The target is glutaredoxin-1 from Protostomia.

Target sequence: MNSKAFVDGLIKSNKVVVFSKSYCPYCHKAKAALETQNLKPGAMEWLEIENRPDCNEIQDYLQSITGGRSVPRVFINQKFFGGGDDTAAAAKNGKLAQLLKEAGAV

Starting nanobody, numbered sequentially along the chain: QVQLVESGGGLVQPGRSLRLSCAASGYDISLHYSAWYRQAPGKQRELVASIIKNGVAVYADSVKGRFTISRDNGKNTVYLQMNSLKPEDTAVYYCNVDSNKYWGQGTQVTVSS

The predicted pose of the binder on its target:
Amino acid sequence: MNSKAFVDGLIKSNKVVVFSKSYCPYCHKAKAALETQNLKPGAMEWLEIENRPDCNEIQDYLQSITGGRSVPRVFINQKFFGGGDDTAAAAKNGKLAQLLKEAGAV
Amino acid sequence: QVQLVESGGGLVQPGRSLRLSCAASGYDISLHYSAWYRQAPGKQRELVASIIKNGVAVYADSVKGRFTISRDNGKNTVYLQMNSLKPEDTAVYYCNVDSNKYWGQGTQVTVSS
């Protein structure tokens, strides 16, 4: 699989991208925070990776570009933003709304 | 309400081709990536192919070079062209849009002599 091209394509093509595993509580936390933000249709791609055959390749690549292999990996405006706790904190203090507005995601 | 309807499955001989279609209603497929999964009896559902909205596609190694995922946004339809079919491709094929959120009911593909 060409997982680097797939990950890069998602990040380049979307205002918000989240790499996730469906069973992960921190991923649920990030999703809850983002869903409070009234995102435009199509502004976010939410990718569940655990059942993909390239799951490990995706996580290795995410580690190389973000410094961490854990999920969630949240990207806003083509830049790594953070994990689940970072996203929830940013929703509470208004930073998430500001970043999403600057990205044109709202 | 969102519906995904797969079609194009059937019984075919090894080496033949099938084209699966997944027609969407109540949902604009151009907004998110699309995927095909399959599930053989007694096995876990596995990813076959996925395509993002800019057209980059990835494939499971078992189907690479034989299957092609594509979309026609004007028809709101996702396709899977399956060439050189093998008995191990026998499965129910499911269309998925918006990462596990919307699923079709599946279409049976059976490859047998």

All structures and effects on binding described here are computed predictions, not laboratory measurements.

## Trial 1

Two CDR2 residues of the binder change: Ile52 to Leu and Asn54 to Tyr. Ile52 packs against target Phe6, Gly9 and Leu10, while Asn54 only grazes Gly9 and Ser13. The variant is expected to be a much weaker binder than its parent, the starting design. It has no reliable pose. Leucine's different branching or tyrosine's bulk may fit poorly against this helix.

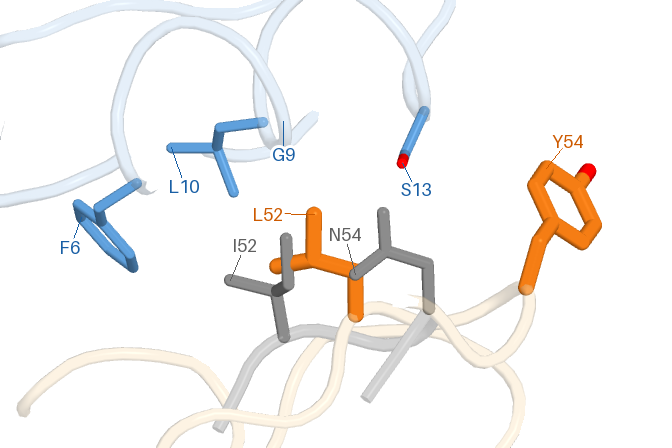
Ile52 to Leu and Asn54 to Tyr near target Phe6, Gly9, Leu10 and Ser13, with old side chains gray, new ones orange and target residues blue. Each close-up shows one of several predicted models, with close polar atoms joined by dashes; a bond that most other predictions lack is treated as absent in the text.

## Trial 2

Ile52 to Val shortens the side chain on target Phe6, Gly9 and Leu10. In CDR3, Asp98 to Gly removes a negative charge near target Glu45. A weaker binder is expected, and its placement is uncertain. Any relief of repulsion may be outweighed by lost hydrophobic packing or a more flexible loop.

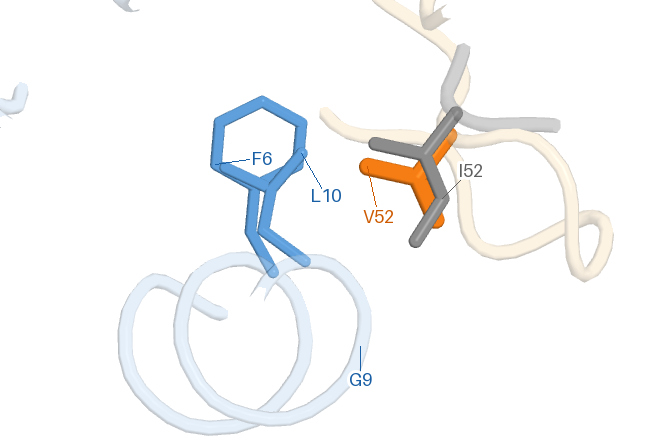
Ile52 to Val beside target Phe6, Gly9 and Leu10.

## Trial 3

The replacements are Tyr33 to Gly in CDR1 and Ser99 to Gly in CDR3. Tyr33 lies against target Glu45 and Leu47, and Ser99 hydrogen-bonds to the backbone of target Trp46. This pair is expected to make a weaker binder. Gly33 retains only a backbone hydrogen bond to Glu45, Gly99 hardly reaches Trp46, and binder His32 stops packing on Glu45. Removing both side chains probably leaves the target's strand poorly covered.

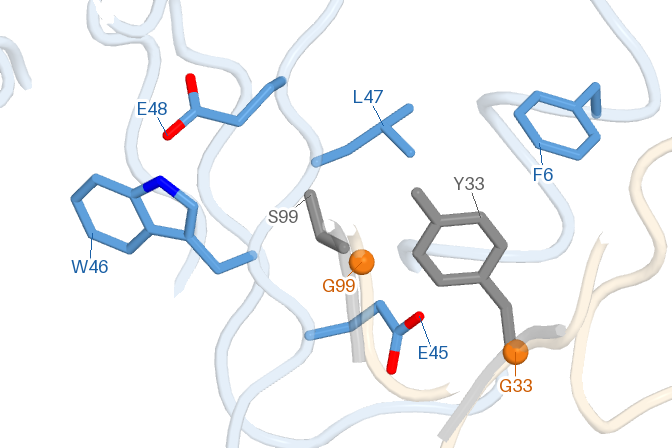
Tyr33 to Gly and Ser99 to Gly with target Phe6, Glu45, Trp46 and Leu47.

## Trial 4

Lys53 to Phe in CDR2 accompanies Ser99 to Thr. Lys53 touches target Ser13 and hydrogen-bonds to Asn14 and the Gly42 backbone, while Ser99 bonds to the target's Trp46 backbone. The expectation is a far weaker binder, with no dependable pose. Phenylalanine cannot supply lysine's side-chain hydrogen bonds, and threonine's extra methyl may crowd the strand.

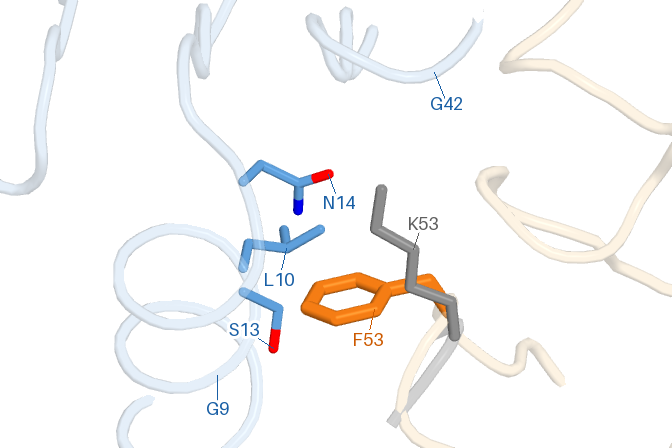
Lys53 to Phe, overlaid on the parent's pose, near target Ser13, Asn14 and Gly42.

## Trial 5

Ser50 to Val in CDR2 is paired with Ser99 to Asn. Ser50 touches target Phe6 and hydrogen-bonds to Arg52, and Ser99 bonds to the target's Trp46 backbone. The result is expected to be a stronger binder and becomes the parent.

Val50 gives up the Arg52 bond but offers Phe6 a nonpolar partner. Asn99 keeps the backbone bond and adds packing on Trp46. Elsewhere, binder Leu47 trades target Arg52 and Pro53 for Met1, binder Asn54 settles against target Ser13, and binder His32 loses its bond to the target's Met44 backbone. Better packing may explain the gain, though neither replacement can be credited alone.

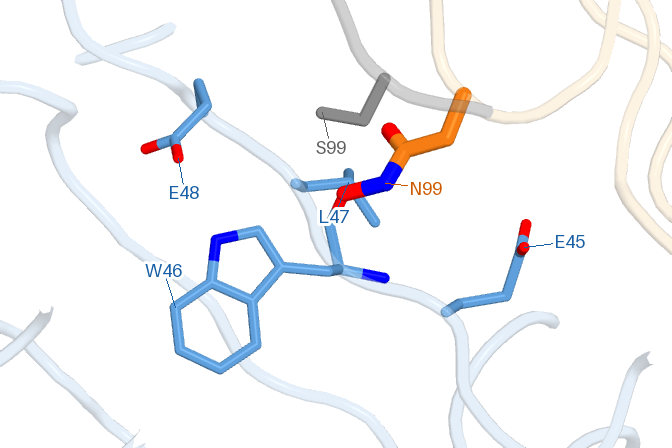
Ser99 to Asn beside target Glu45, Trp46, Leu47 and Glu48.

## Trial 6

Val50 to Leu enlarges a side chain resting on target Phe6. Tyr59 to His alters a CDR2 residue that just brushes target Met1 and Asn2. Compared with the parent, this is expected to be a much weaker binder. No trustworthy pose emerges. Leucine may be too long for the space beside Phe6, or Tyr59 may help support the binder's own fold.

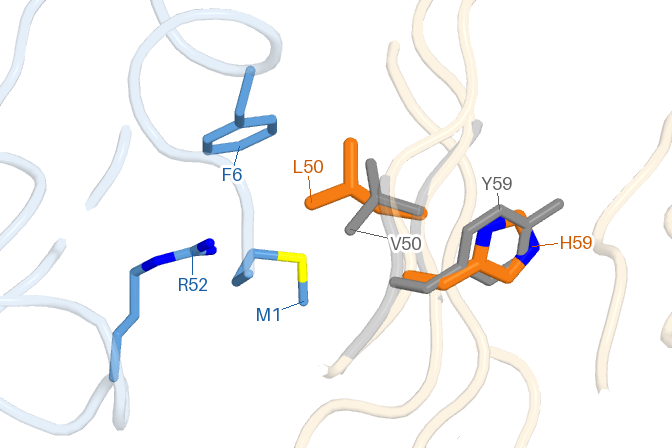
Val50 to Leu and Tyr59 to His, overlaid on the parent's pose, near target Met1, Phe6 and Arg52.

## Trial 7

Tyr33 to Thr comes with Val50 to Ser. In this parent, Tyr33 covers target Leu10, Glu45 and Leu47, and Val50 contacts target Phe6. The variant is expected to be a weaker binder. Thr33 and binder Asn99 each gain a hydrogen bond to Glu45, but binder His32 loses its hold there. Ser50 still touches Phe6, while Thr33 reaches neither leucine. The new polar contacts apparently do not make up for what is lost.

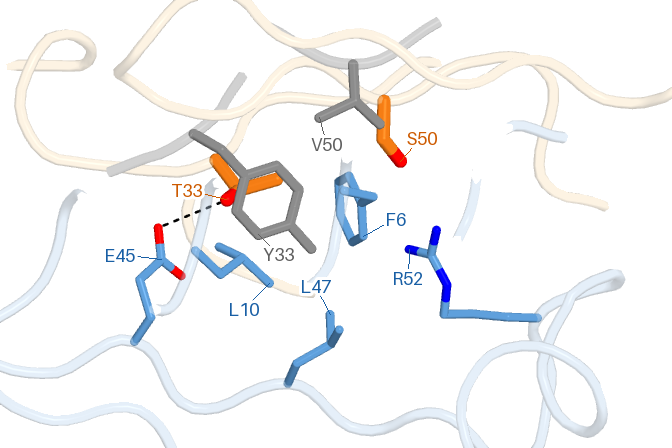
Tyr33 to Thr and Val50 to Ser with target Phe6, Leu10, Glu45 and Leu47.

## Trial 8

Asn54 to Tyr and Asn99 to Val replace two amides. Asn54 rests on target Ser13, and Asn99 packs against target Trp46 and bonds to its backbone. A far weaker binder is expected, and it cannot be placed with confidence. Valine has no side-chain group for hydrogen bonding, and tyrosine may again be too large beside the helix.

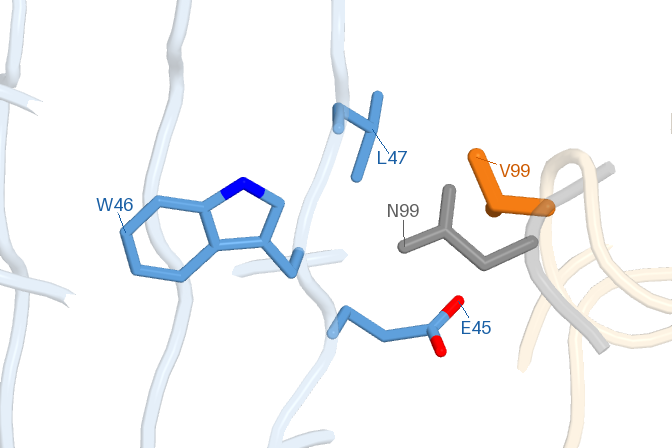
Asn99 to Val, overlaid on the parent's pose, beside target Glu45, Trp46 and Leu47.

## Trial 9

The replacements are Val50 to Ser and Asp98 to Arg. Val50 packs against target Phe6, whereas Asp98 has no consistent target contact in this parent. Together they are expected to give a weaker binder. Ser50 only skims target Phe6 and Arg52, and Arg98 forms no lasting salt bridge with target Glu45. Looser packing on Phe6 is a plausible cause, with no new contact from the charge reversal to offset it.

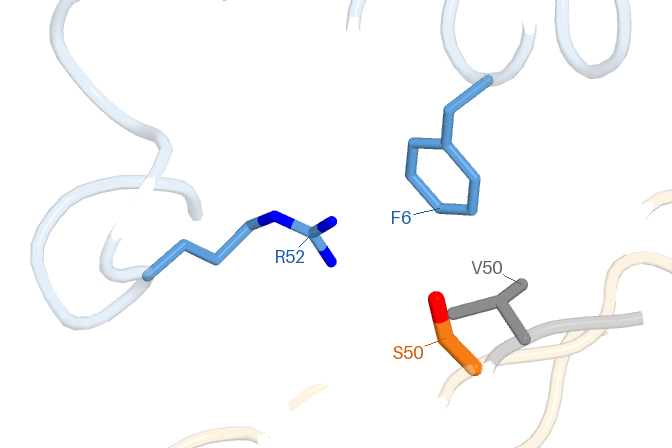
Val50 to Ser near target Phe6 and Arg52.

## Trial 10

Val56 to Trp and Val58 to Gln both fall in CDR2. Val56 currently makes no stable contact, and Val58 touches target Met1, Asn2 and Ala5. This design is expected to be a stronger binder, so both replacements pass into the new parent.

Trp56 spreads over target Asn2, Ala5 and Phe6. Gln58 packs against target Met1 and Phe6 and hydrogen-bonds to Arg52 and Asp54. Binder Val50 loses contact with Phe6, and binder Leu47 with Met1. The likely benefit is a broad ring covering the start of the helix, together with an amide that can both accept a bond from arginine and donate one to aspartate.

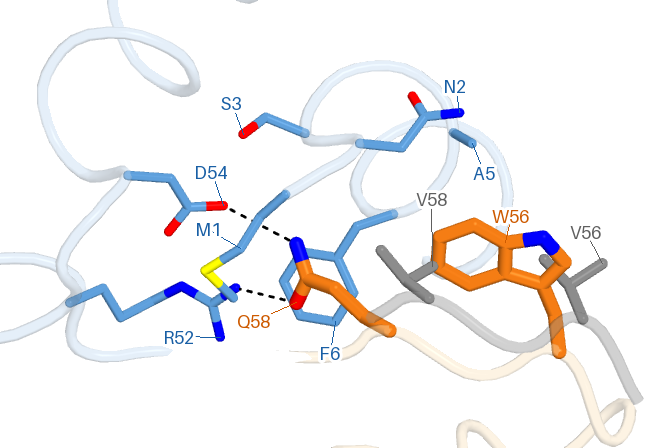
Val56 to Trp and Val58 to Gln with target Met1, Asn2, Ala5, Phe6, Arg52 and Asp54.

## Trial 11

Leu31 to Phe in CDR1 joins Asn99 to Thr. Leu31 sits on the target's Pro41 and Gly42 loop, and Asn99 holds target Trp46 by packing and a backbone bond. The pair is expected to produce a much weaker binder, for which no reliable pose is found. As in trial 4, a branch close to the backbone at position 99 may be awkward, though the new ring could also be responsible.

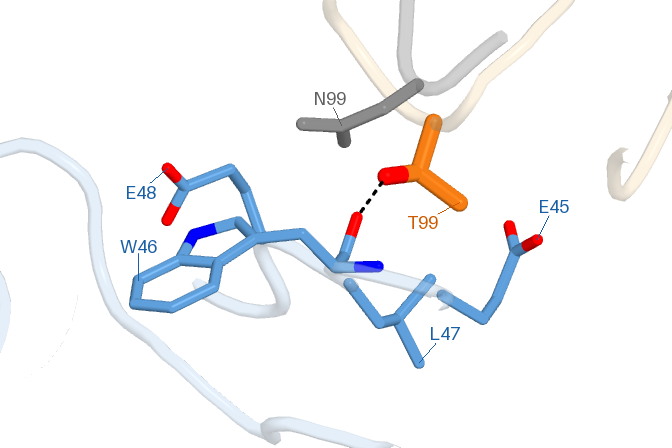
Asn99 to Thr beside target Glu45, Trp46, Leu47 and Glu48.

## Trial 12

Tyr33 to Asn removes the ring lying on target Glu45 and Leu47. Tyr59 to Pro changes a residue in faint contact with target Met1. Here the expectation is a far weaker binder, and its position is unresolved. Asparagine offers Leu47 little nonpolar surface, and proline, lacking a backbone NH, may disturb the binder's strand.

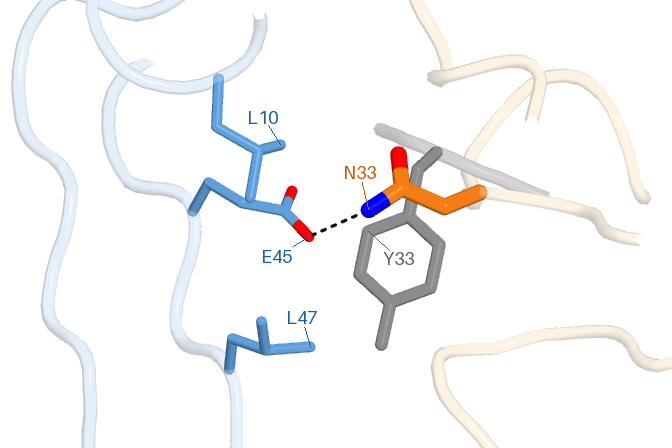
Tyr33 to Asn near target Leu10, Glu45 and Leu47.

## Trial 13

Tyr33 to Gly is combined with Asn99 to Leu. Tyr33 packs against target Glu45 and Leu47, and Asn99 bonds to the target's Trp46 backbone. The variant is expected to be a much weaker binder. Gly33 keeps just its backbone bond to Glu45. Leu99 now lies on Glu45 and Leu47 but makes no bond to Trp46. Supplying nonpolar surface from position 99 seems a poor substitute for the original arrangement.

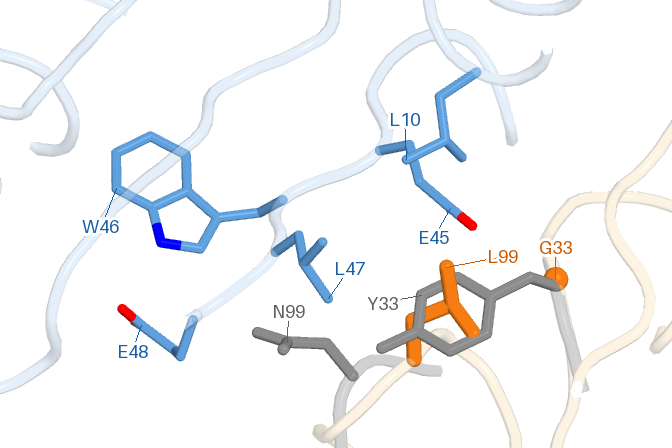
Asn99 to Leu and Tyr33 to Gly with target Leu10, Glu45, Trp46 and Leu47.

## Trial 14

His32 to Lys in CDR1 is tried with Asn99 to His. His32 packs against and hydrogen-bonds to target Glu45, while Asn99 bonds to the target's Trp46 backbone. A much weaker binder is expected. Despite its positive charge, Lys32 touches Glu45 without bonding to it. His99 lies along target Trp46, Leu47 and Glu48 and bonds to the Glu48 backbone instead. The two original hydrogen bonds probably matter more than the wider contact.

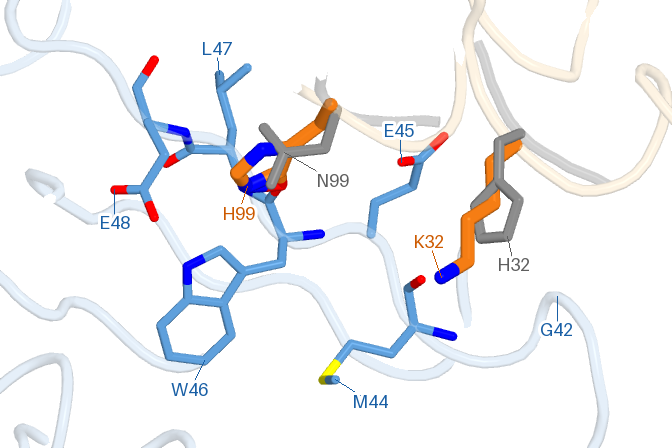
Asn99 to His and His32 to Lys with target Glu45, Trp46, Leu47 and Glu48.

## Trial 15

The replacements are Leu31 to His, over target Pro41 and Gly42, and Ile52 to Val, over target Phe6, Gly9 and Leu10. This combination is expected to be a far weaker binder than the parent. Its pose is unreliable. Both changes reduce hydrophobic character at packing sites, which may loosen the grip on loop and helix together.

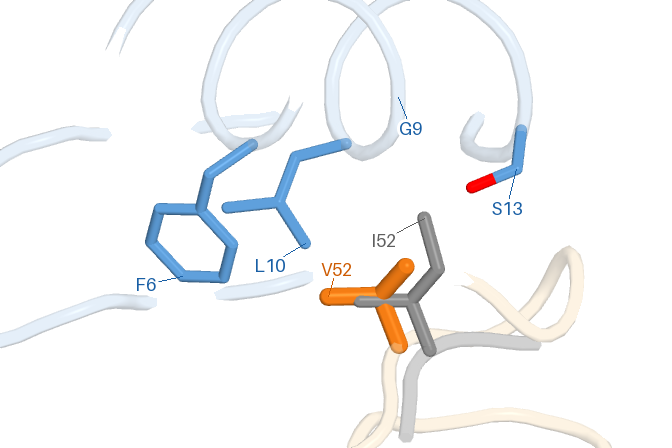
Ile52 to Val beside target Phe6, Gly9, Leu10 and Ser13.

## Trial 16

Tyr33 to Lys alters the residue covering target Glu45 and Leu47, and Asn54 to Ser shortens the one on target Ser13. The design is expected to be a much weaker binder, with no convincing placement. Lysine could in principle pair with Glu45, but burying its charge beside Leu47 may be costly.

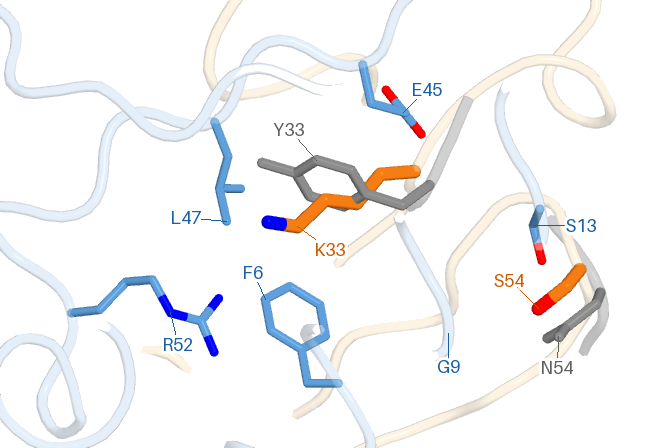
Tyr33 to Lys and Asn54 to Ser, overlaid on the parent's pose, near target Gly9, Ser13, Glu45 and Leu47.

## Trial 17

Tyr33 to Met is paired with Asn99 to Ser. Tyr33 packs against target Glu45 and Leu47, and Asn99 both touches target Trp46 and bonds to its backbone. A stronger binder is expected, and this design takes over as the parent.

Met33 preserves tyrosine's contacts, including the backbone bond to Glu45, and also reaches target Leu10. Ser99 keeps the Trp46 bond and touches target Leu47. Binder Val50 regains target Phe6 and binder His32 meets target Gly42, although binder Asp98 again sits near Glu45. A flexible, nonpolar methionine may fit between helix and strand better than a rigid ring, but its share of the gain cannot be separated from serine's.

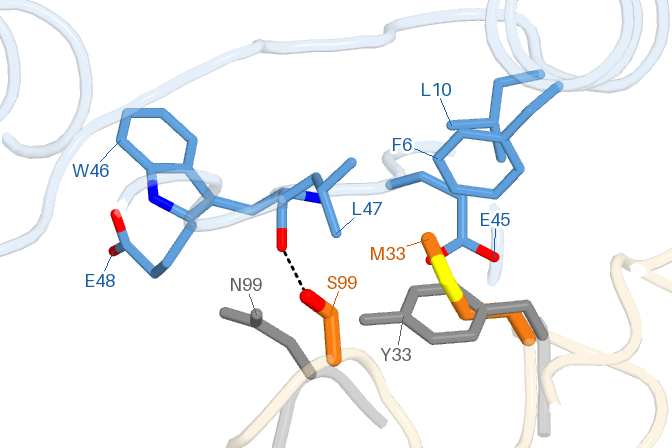
Tyr33 to Met and Asn99 to Ser with target Leu10, Glu45, Trp46 and Leu47.

## Trial 18

Leu31 to Tyr changes the contact with target Pro41 and Gly42, and Asn54 to Gly removes the side chain on target Ser13. The variant is expected to be a weaker binder. Tyr31 touches the same two residues as leucine, while Gly54 has no persistent partner. The lost Ser13 contact or a looser CDR2 may account for the decline.

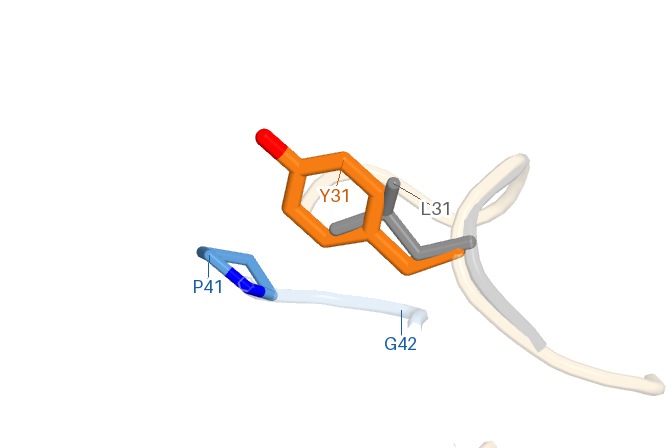
Leu31 to Tyr beside target Pro41 and Gly42.

## Trial 19

Asn54 to Tyr comes with Ser99 to Phe. Asn54 lies on target Ser13, and Ser99 touches target Leu47 and bonds to the Trp46 backbone. These replacements are expected to yield a far weaker binder, without a dependable pose. Both put large rings where small polar residues sat, so crowding is a likely cause.

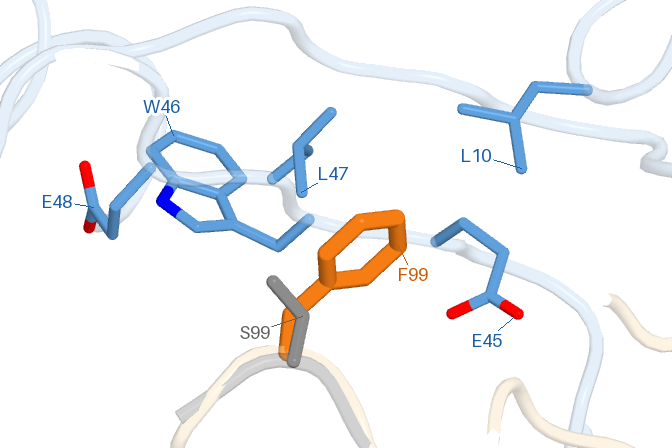
Ser99 to Phe, overlaid on the parent's pose, near target Glu45, Trp46, Leu47 and Glu48.

## The resulting design

The best design is that of trial 17: QVQLVESGGGLVQPGRSLRLSCAASGYDISLHMSAWYRQAPGKQRELVAVIIKNGWAQYADSVKGRFTISRDNGKNTVYLQMNSLKPEDTAVYYCNVDSNKYWGQGTQVTVSS

It differs from the start by Tyr33 to Met, Ser50 to Val, Val56 to Trp and Val58 to Gln, with position 99 back at serine. It is expected to be a much stronger binder than the starting nanobody, and its interface is predicted with confidence.

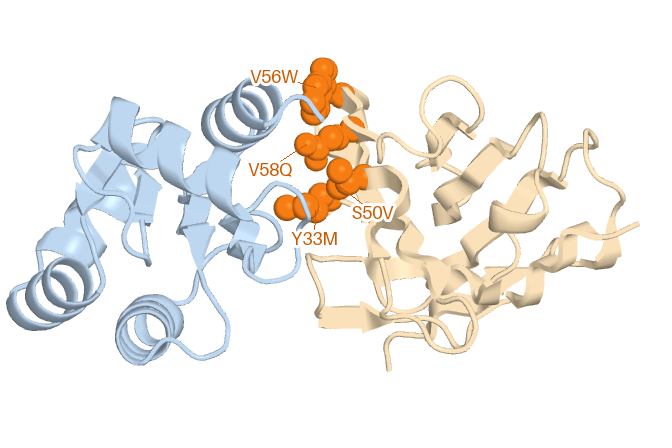
The final complex, with the target pale blue, the binder pale orange and side chains that differ from the start as orange spheres.

## What the target wants

Every trial changes two residues, so preferences at single positions are inferences.

On the target's helix around Phe6 and Leu10, the predictions favor well-fitted nonpolar side chains: binder Val50, Ile52 and Trp56, with Met33 spanning from target Leu10 to Leu47. Binder Leu31 covers the target's Pro41 and Gly42 loop.

Around that core, they favor well-placed hydrogen bonds. Binder His32 and the backbone of residue 33 engage target Glu45, and a serine or asparagine at binder position 99 bonds to the target's Trp46 backbone. Binder Lys53 reaches target Asn14 and Gly42, with binder Asn54 resting on target Ser13. Binder Gln58 links target Arg52 and Asp54.

The predictions disfavor designs with small or charged residues at binder position 33, leucine or valine at 52, or tyrosine at 54. The same goes for glycine, threonine, nonpolar side chains or rings at 99. Adding positive charge near target Glu45 brings no predicted gain in any pairing tried, so close packing and hydrogen-bond geometry appear to be the better guides.